Researcher: The target is a DUF5615 domain-containing protein from Rubrobacteraceae, and the binder is a nanobody. The target's sequence is: MRLILDAHVSGPVVGEALKREGHDIFAVDQRPDLEGLSDENLLALAVEEGRVLVTANVRHFLPLLRQMSVRGESHPGCILIPRSVRSEDFGAIINGTLKLLECTSQEDWIDRVAWIPK
The starting nanobody is: QVQLQESGGGLVQPGGSLRLSCAASGRTKSFNKMSWFRQAPGKEREFVAVAYKDFDITFYADSVQGRFTVSRDDAKNTVYLQMNSLKPEDTAVYYCAIPGLDGGGKVKRYWGQGTQVTVSS

This is the structural model for those sequences.
């Protein structure tokens, strides 16, 4: 699966663990040229790259998903990290992401929105 | 191929209710997003409501918020639109829509044929 990780999702820990499982990971926190990237531009980058977005920034992303629906636009999929899952709980994020991706294709994720399990 | 069939439209008096259905069929996978749009005569097609599979958030156009309710039966690949407190300005052809891929792997939106809703005294 091709994924993009929000800057607040650890590329060195979460990203590398997902790569070891055979996934293609774009980690924003490992791209200095993308420092300060807005949530709107991150979603646009995910669309351009055809990557499932992994983010904890739910309050900012829900209005963006609404705007896409109003415009009749599609996204490659979003995995949302709930506030109950701390950013340093790398195991919960890694294992939750792997479970959500299990037995799915890139095509199965078009317009899908799912929560990392608590 | 994916096919969408809307039903439940009709003629109703102001203040009345209707329930629209849209069944998806064909070579289908799970439909992650099912949307309702409408088009009034002489106007562009506009968003009405959207429901996601296995995700508890729905979105509505401001003009229908509080009057319309979108819901899904994922076992039947069917989306519903419960329309209450109908107004003459709700008169339109109502379409359901889903995303899909064309033969080249690009995202393509599939539309149903539409169902006419007419609100008139």
């Amino acid at each position: 699966m091709r994924l993009i990780l929000d800057a607040h999702v650890s590329g060195p820990v979460v990203g590398e663990a997902l790569k070891r499982e055979g996934h293609d990971i774009f980690a924003v926190d490992q791209r200095p040229d993308l420092e300060g990237l807005s949530d709107e531009n991150l979603l646009a980058l995910a669309v351009e790259e055809g990557r499932v977005l992994v983010t904890a920034n739910v309050r900012h992303f829900l209005p963006l998903l609404r705007q896409m629906s109003v415009r009749g636009e599609s996204h490659p999929g979003c995995i949302l990290i709930p506030r109950s899952v701390r950013s340093e709980d790398f195991g919960a994020i890694i294992n939750g992401t792997l479970k959500l991706l299990e037995c799915t294709s890139q095509e199965d994720w078009i317009d899908r929105v799912a929560w990392i399990p608590k | 191929q994916v096919q969408l069939q809307e039903s439940g439209g009709g003629l109703v008096q102001p203040g009345g209710s209707l329930r629209l259905s849209c069944a998806a069929s064909g070579r289908t996978k799970s439909f992650n997003k099912m949307s309702w749009f409408r088009q009034a005569p002489g106007k562009e097609r506009e968003f009405v409501a959207v429901a996601y599979k296995d995700f508890d958030i729905t979105f509505y156009a401001d003009s229908v918020q509080g009057r319309f309710t979108v819901s899904r039966d994922d076992a039947k690949n069917t989306v519903y639109l419960q329309m209450n407190s109908l107004k003459p300005e709700d008169t339109a052809v109502y379409y359901c829509a889903i995303p899909g891929l064309d033969g080249g792997g690009k995202v393509k939106r599939y539309w149903g044929q539409g169902t006419q809703v007419t609100v008139s005294s």
How does it sit, and how far can the answers be trusted?

Modeller: Every structure and every verdict on binding here is computed, not measured, so whether any of these designs really binds is unknown. In the starting model, CDR1 reaches the target's 108–112 stretch: N32 hydrogen-bonds to the backbone of D108 and I110, and K33 forms a salt bridge with D111. CDR2 covers a greasy patch, with F55 against the target's L62, L80, V113 and W115, I57 against L62, and F59 against L65 and R66. Just after CDR2, D62 pairs with the target's R66. In CDR3, P99, L101 and V107 touch I110, while R109 hydrogen-bonds to the backbone of G72.

Researcher: Take N to S at position 32 in CDR1 together with F to G at position 59 in CDR2. Does this variant hold on to the target more tightly?

Modeller: N32 also lies against the target's D111 and R112, so both positions are in contact. Seemingly not: the predicted grip is far weaker, and the starting design stays the working design. Neither new residue has a contact that can be placed reliably. Both mutations remove side-chain bulk, which may be why, but the pair can't say which matters more.

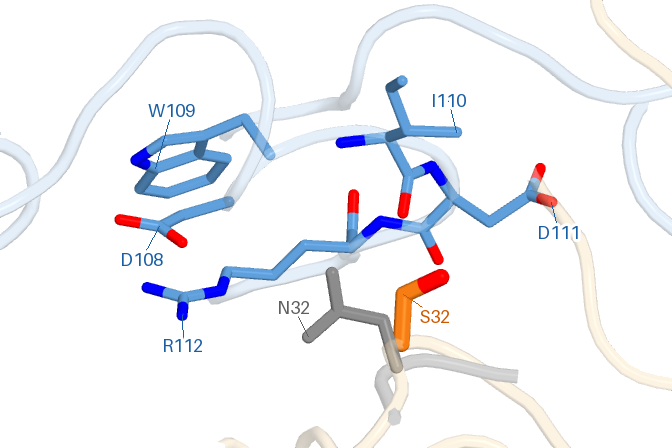
N to S at position 32, with the old side chain in gray, the new one in orange and the target's D108, W109, I110, D111 and R112 in blue. In every panel, a dashed line is a polar contact in that particular model; the text goes by what most predictions agree on, which may be fewer bonds.

Researcher: Please excuse the basic question, but what does F to S at position 55 do to affinity for the target? That phenylalanine lies on the greasy patch in the middle of CDR2.

Modeller: It raises it, by prediction, so S55 is carried forward in the working design. S55 gives up L62, L80 and W115 but hydrogen-bonds to the backbone of the target's V113. Nearby, D54 now forms a salt bridge with R112, and Y52 reaches H75 and D111. P99 and L101 lose their touch on I110. A plausible reading is that the smaller, polar side chain lets its neighbours make polar contacts that the phenylalanine did not allow.

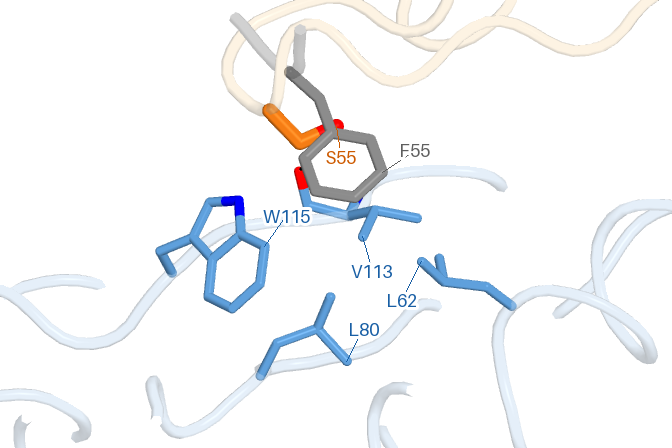
F to S at position 55, beside the target's L62, L80, V113 and W115.

Researcher: Say we engineered D to T at position 54 and R to K at position 109 into the binder. Gain, loss, or no real change in binding?

Modeller: D54 holds the new salt bridge with the target's R112, and R109, late in CDR3, holds the backbone of G72. The prediction is a loss, and the working design stands. K109 keeps the G72 contacts, whereas T54 only grazes R112, V113 and A114. Threonine has no charge to offer R112, which probably contributes, though the two mutations came together.

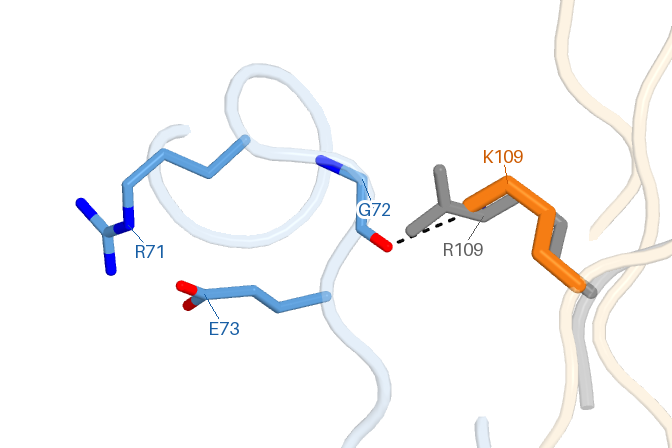
R to K at position 109, near the target's R71, G72 and E73.

Researcher: Is the pair F to Y at position 59 and P to S at position 99 a gain-of-affinity substitution?

Modeller: In the working design F59 lies against the target's L62, L65 and R66, and P99, in CDR3, against D111. No, the pair is predicted to reduce affinity, and it is dropped. Yet both new residues gain hydrogen bonds, Y59 to the backbone of L62 and S99 to S74 and D111. I57 loses its contact with L62, so the added polar groups may cost some greasy packing. The pair doesn't show which mutation is to blame.

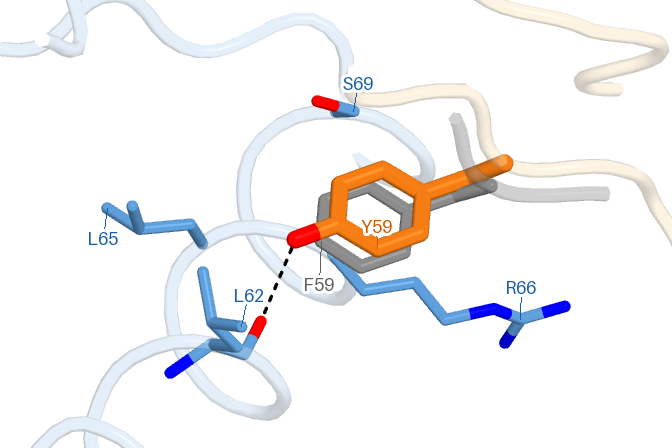
F to Y at position 59, with the target's L62, L65, R66 and S69.

Researcher: Back to position 54, with D to N on its own. Does that variant hold on more tightly?

Modeller: Asparagine is nearly the same size as aspartate but uncharged, so this tests the charge that faces the target's R112. Seemingly not; the predicted grip loosens, and D54 stays. N54 has no lasting contact with the target, and S55 beside it loses V113. The likely reason is the missing negative charge opposite R112.

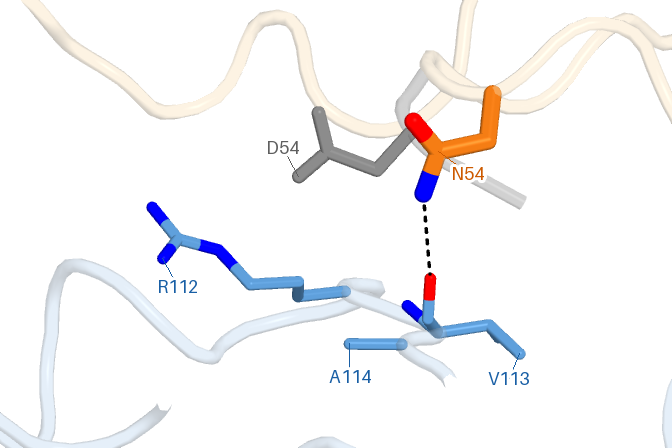
D to N at position 54, near the target's R112, V113 and A114.

Researcher: What does I to V at position 57, in CDR2, do to affinity? It looks like a very mild change.

Modeller: I57 rests on the target's L62, and valine is the same kind of side chain, one carbon shorter. The prediction is that it reduces affinity, so isoleucine is kept. V57 still touches L62, and L101 even regains I110, so the contact list doesn't show the loss. Slightly poorer filling of the greasy patch is a reasonable guess.

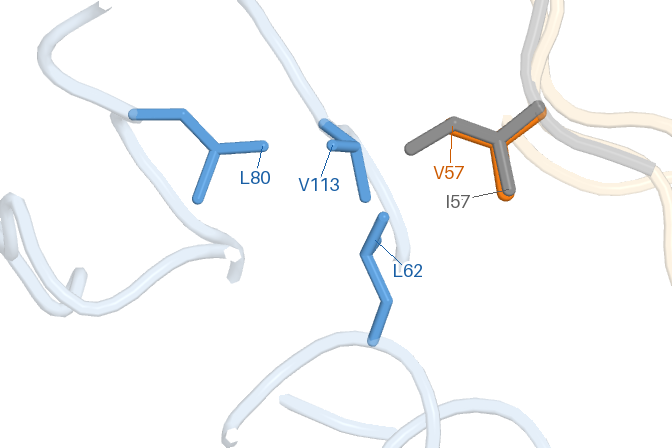
I to V at position 57, with the target's L62, L80 and V113.

Researcher: Say we engineered S to A at position 30 into CDR1. Gain, loss, or no real change?

Modeller: S30 sits at the edge, just grazing the target's D108. No real change is predicted, and the working design keeps its serine. A30 touches nothing lastingly, while neighbouring K29 forms a salt bridge with D108. The serine probably had little contact to lose.

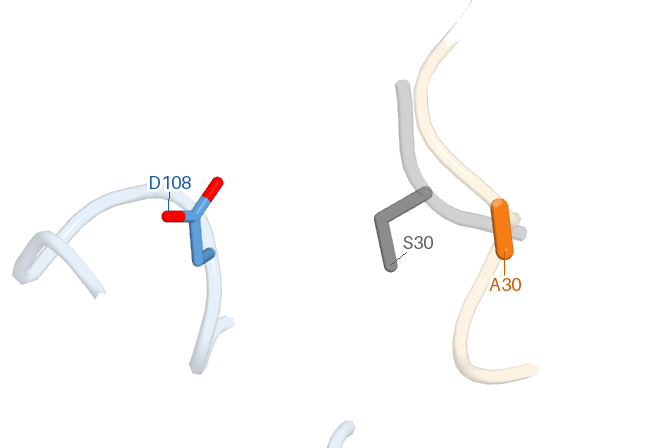
S to A at position 30, near the target's D108.

Researcher: Now two CDR3 mutations together, P to I at position 99 and L to P at position 101. Is that a gain-of-affinity substitution?

Modeller: P99 lies against the target's D111 and L101 against E107. Yes, affinity is predicted to improve, and both mutations join the working design. I99 now leans on S74, P101 stays on E107, and K29 pairs with D108. That salt bridge also appeared with A30, without a gain, so it is a weak explanation. Moving the proline may reshape the loop, but the contacts don't settle it, nor do they divide the credit.

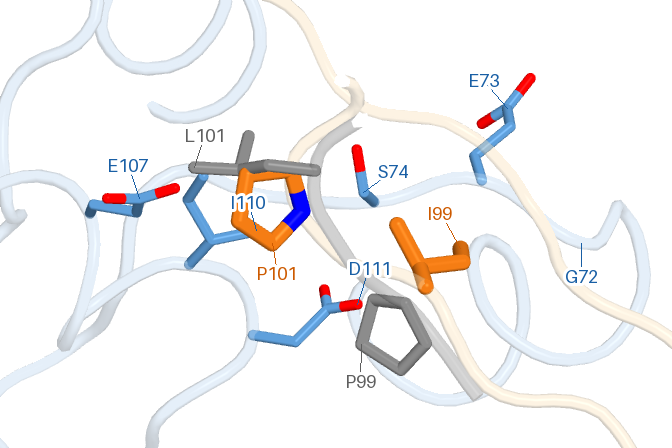
P to I at position 99 and L to P at position 101, with the target's G72, E73, S74, E107, I110 and D111.

Researcher: Does V to L at position 107, further along CDR3, tighten the hold?

Modeller: V107 rests on the target's I110, one greasy side chain on another. Seemingly not; the predicted grip stays similar, and valine is retained. L107 makes the same contact, so this spot appears to accept either size.

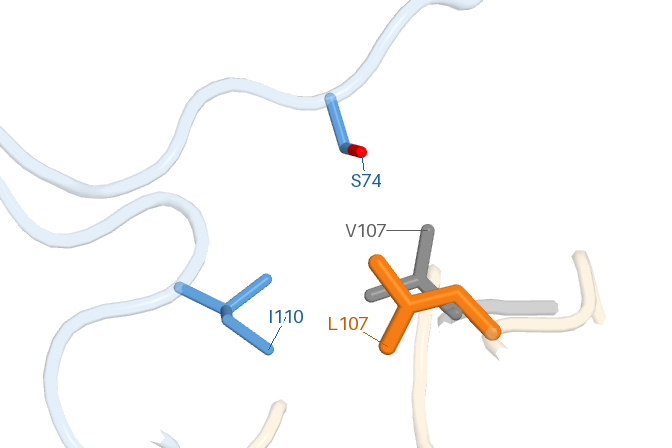
V to L at position 107, beside the target's S74 and I110.

Researcher: Please excuse another basic question: what do Y to D at position 52 and I to L at position 57 do to affinity, taken together?

Modeller: Y52 hydrogen-bonds to the target's H75 and lies against D111 and V113; I57 now touches V113. The pair is predicted to reduce affinity, and neither is kept. D52 only brushes V113, L57 shifts to L62, and S55 loses its hydrogen bond to V113. Swapping a broad aromatic ring for a short acid near the target's own D111 is a likely part of the problem, but the share due to L57 is unknown.

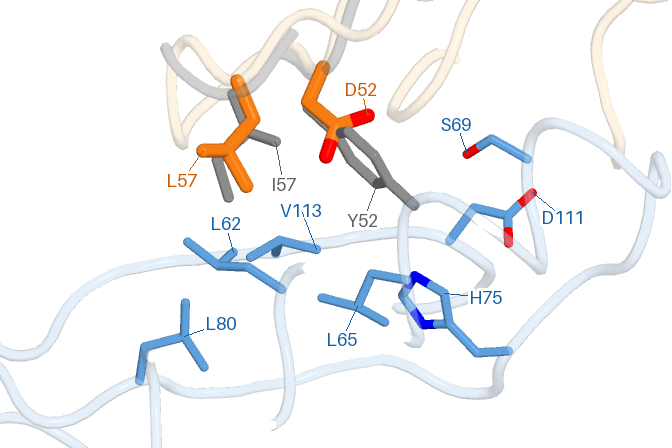
Y to D at position 52 and I to L at position 57, with the target's L62, L65, S69, H75, L80, D111 and V113.

Researcher: Say we engineered I to F at position 57 and P to N at position 101 into the binder. Gain, loss, or no real change?

Modeller: I57 touches the target's V113, and P101 touches E107. A loss is predicted, so the working design is unchanged. Oddly, F57 spreads over L62, L80, V113 and W115, and N101 stays on E107. The contacts don't explain the result; more greasy contact is evidently not enough by itself.

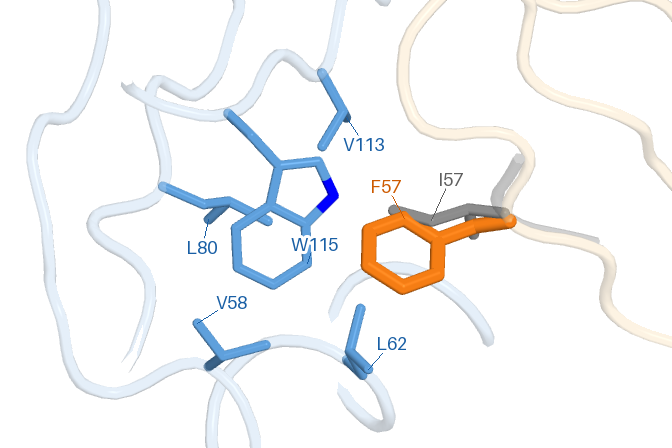
I to F at position 57, with the target's V58, L62, L80, V113 and W115.

Researcher: Is F to Y at position 59 a gain-of-affinity substitution when it is made alone?

Modeller: This separates it from the serine at position 99. F59 again covers the target's L62, L65 and R66. No, it is predicted to reduce affinity, and phenylalanine stays. Y59 hydrogen-bonds to the backbone of L62 but no longer lies against that leucine's side chain. The extra hydroxyl probably suits this greasy spot poorly.

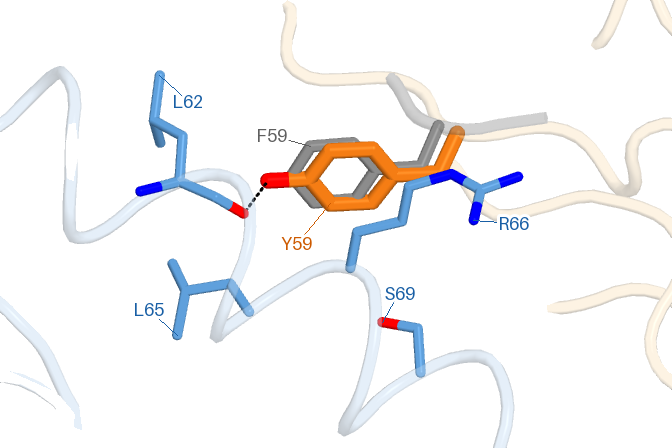
F to Y at position 59 alone, with the target's L62, L65, R66 and S69.

Researcher: Does a variant with K to H at position 53 and S to E at position 55 hold on more tightly?

Modeller: K53 has no lasting contact, while S55 hydrogen-bonds to the backbone of the target's V113. Seemingly not; the predicted grip loosens, and both mutations are dropped. H53 also touches nothing. E55 moves to W115 and gives up V113, while Y52 loses D111 and F59 loses L62. A longer, charged side chain probably fits badly where the small serine sat, though the mutations aren't separated.

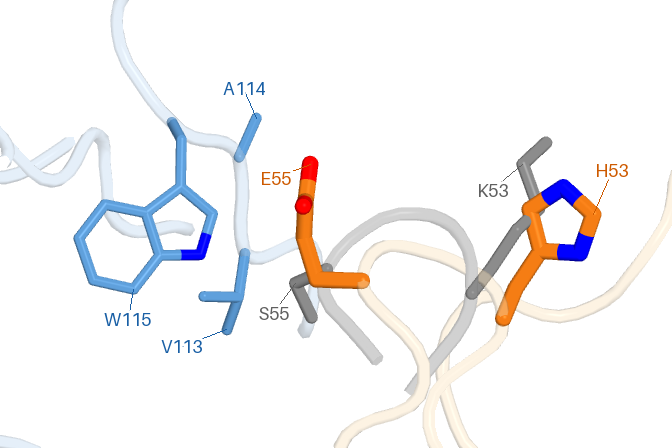
S to E at position 55 and K to H at position 53, near the target's V113, A114 and W115.

Researcher: What do D to G at position 56 in CDR2 and G to L at position 100 in CDR3 do to affinity? Neither residue seems to touch the target.

Modeller: Right, neither has a lasting contact. The pair is predicted to raise affinity, and both mutations enter the working design. G56 and L100 don't touch the target either; the visible change is that P101 now reaches I110 as well as E107. Any benefit may come through loop shape, but that is a guess, and the pair can't be split.

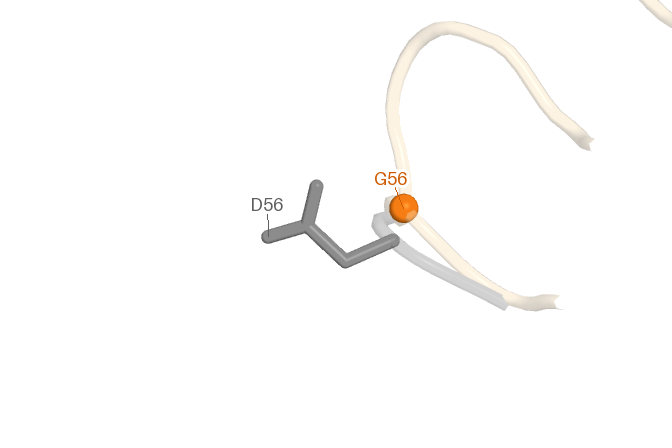
D to G at position 56, with no target residue close enough to be drawn.

Researcher: Say we engineered R to S at position 109. Gain, loss, or no real change?

Modeller: R109 hydrogen-bonds to the backbone of the target's G72 and lies against it. No real change is predicted, and the arginine stays. S109 is too short to keep that contact, so the contact itself seems to be worth little.

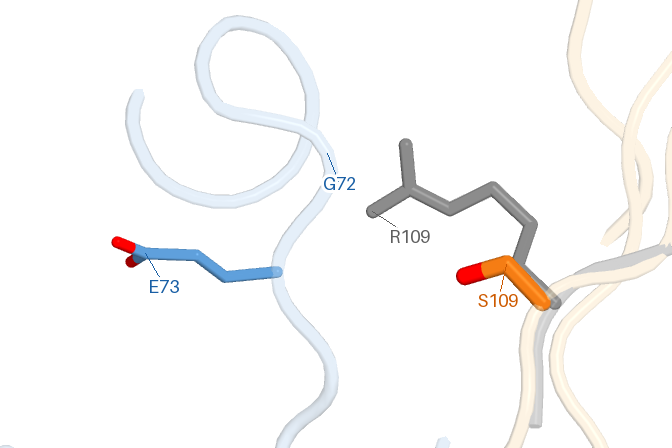
R to S at position 109, near the target's G72 and E73.

Researcher: And N to H at position 32, is that a gain-of-affinity substitution?

Modeller: N32 hydrogen-bonds to the backbone of the target's D108 and I110 and lies against D111 and R112. No, predicted affinity is unchanged, and asparagine is kept. H32 holds D108, D111 and R112 but loses the I110 hydrogen bond. Another polar side chain of useful size seems able to do most of the same job.

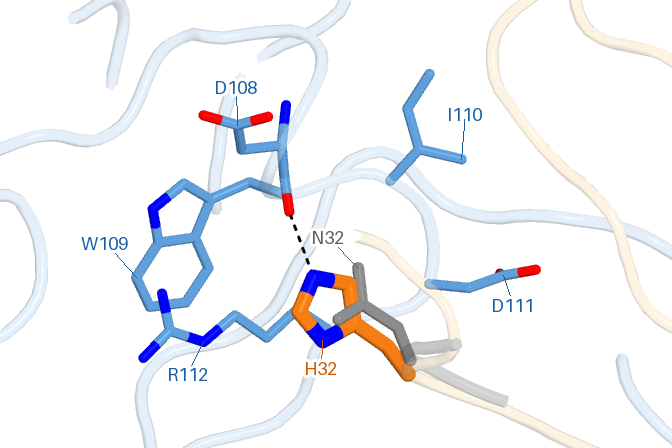
N to H at position 32, with the target's D108, W109, I110, D111 and R112.

Researcher: So which design is best overall?

Modeller: The one that carries S55, G56, I99, L100 and P101. It is predicted to bind far better than the starting nanobody.
Its sequence is: QVQLQESGGGLVQPGGSLRLSCAASGRTKSFNKMSWFRQAPGKEREFVAVAYKDSGITFYADSVQGRFTVSRDDAKNTVYLQMNSLKPEDTAVYYCAIILPDGGGKVKRYWGQGTQVTVSS

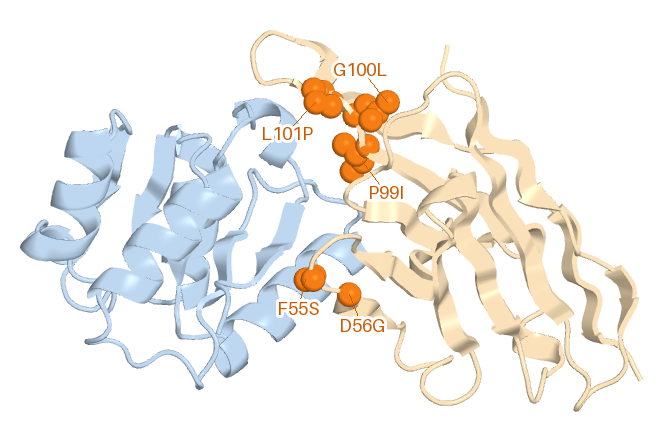
The whole final complex, with the target in pale blue, the binder in pale orange and the side chains that differ from the start as orange spheres.

Researcher: What does this target want from a binder, then?

Modeller: The predictions favor a negative charge at position 54, facing the target's R112: asparagine alone loses, and threonine loses alongside K109. Next to it, small, polar serine at 55 beats phenylalanine, and glutamate does worse, though it was tested with H53.

Over the target's greasy patch, keep phenylalanine at 59 and isoleucine at 57. Tyrosine at 59 and valine at 57 each lose alone; leucine and phenylalanine at 57 lose only in pairs, so those verdicts are less certain. Keep the aromatic tyrosine at 52, since aspartate there is part of a losing pair.

At 32, a polar side chain that reaches the 108–112 stretch is favored. Asparagine and histidine look equal, while serine appears only in the heavily losing pair with G59.

In CDR3, isoleucine at 99 with proline at 101 is favored as a pair, as is glycine at 56 with leucine at 100. Positions 30, 107 and 109 tolerate the single mutations tried, so they are poor places to look for large gains. K33 and D62 pair with the target's D111 and R66 but were never varied, so keeping them is sensible rather than tested.

Above all, avoid judging a mutation by how much it touches: F57 and Y59 both gain contacts, yet their variants are predicted to bind less well.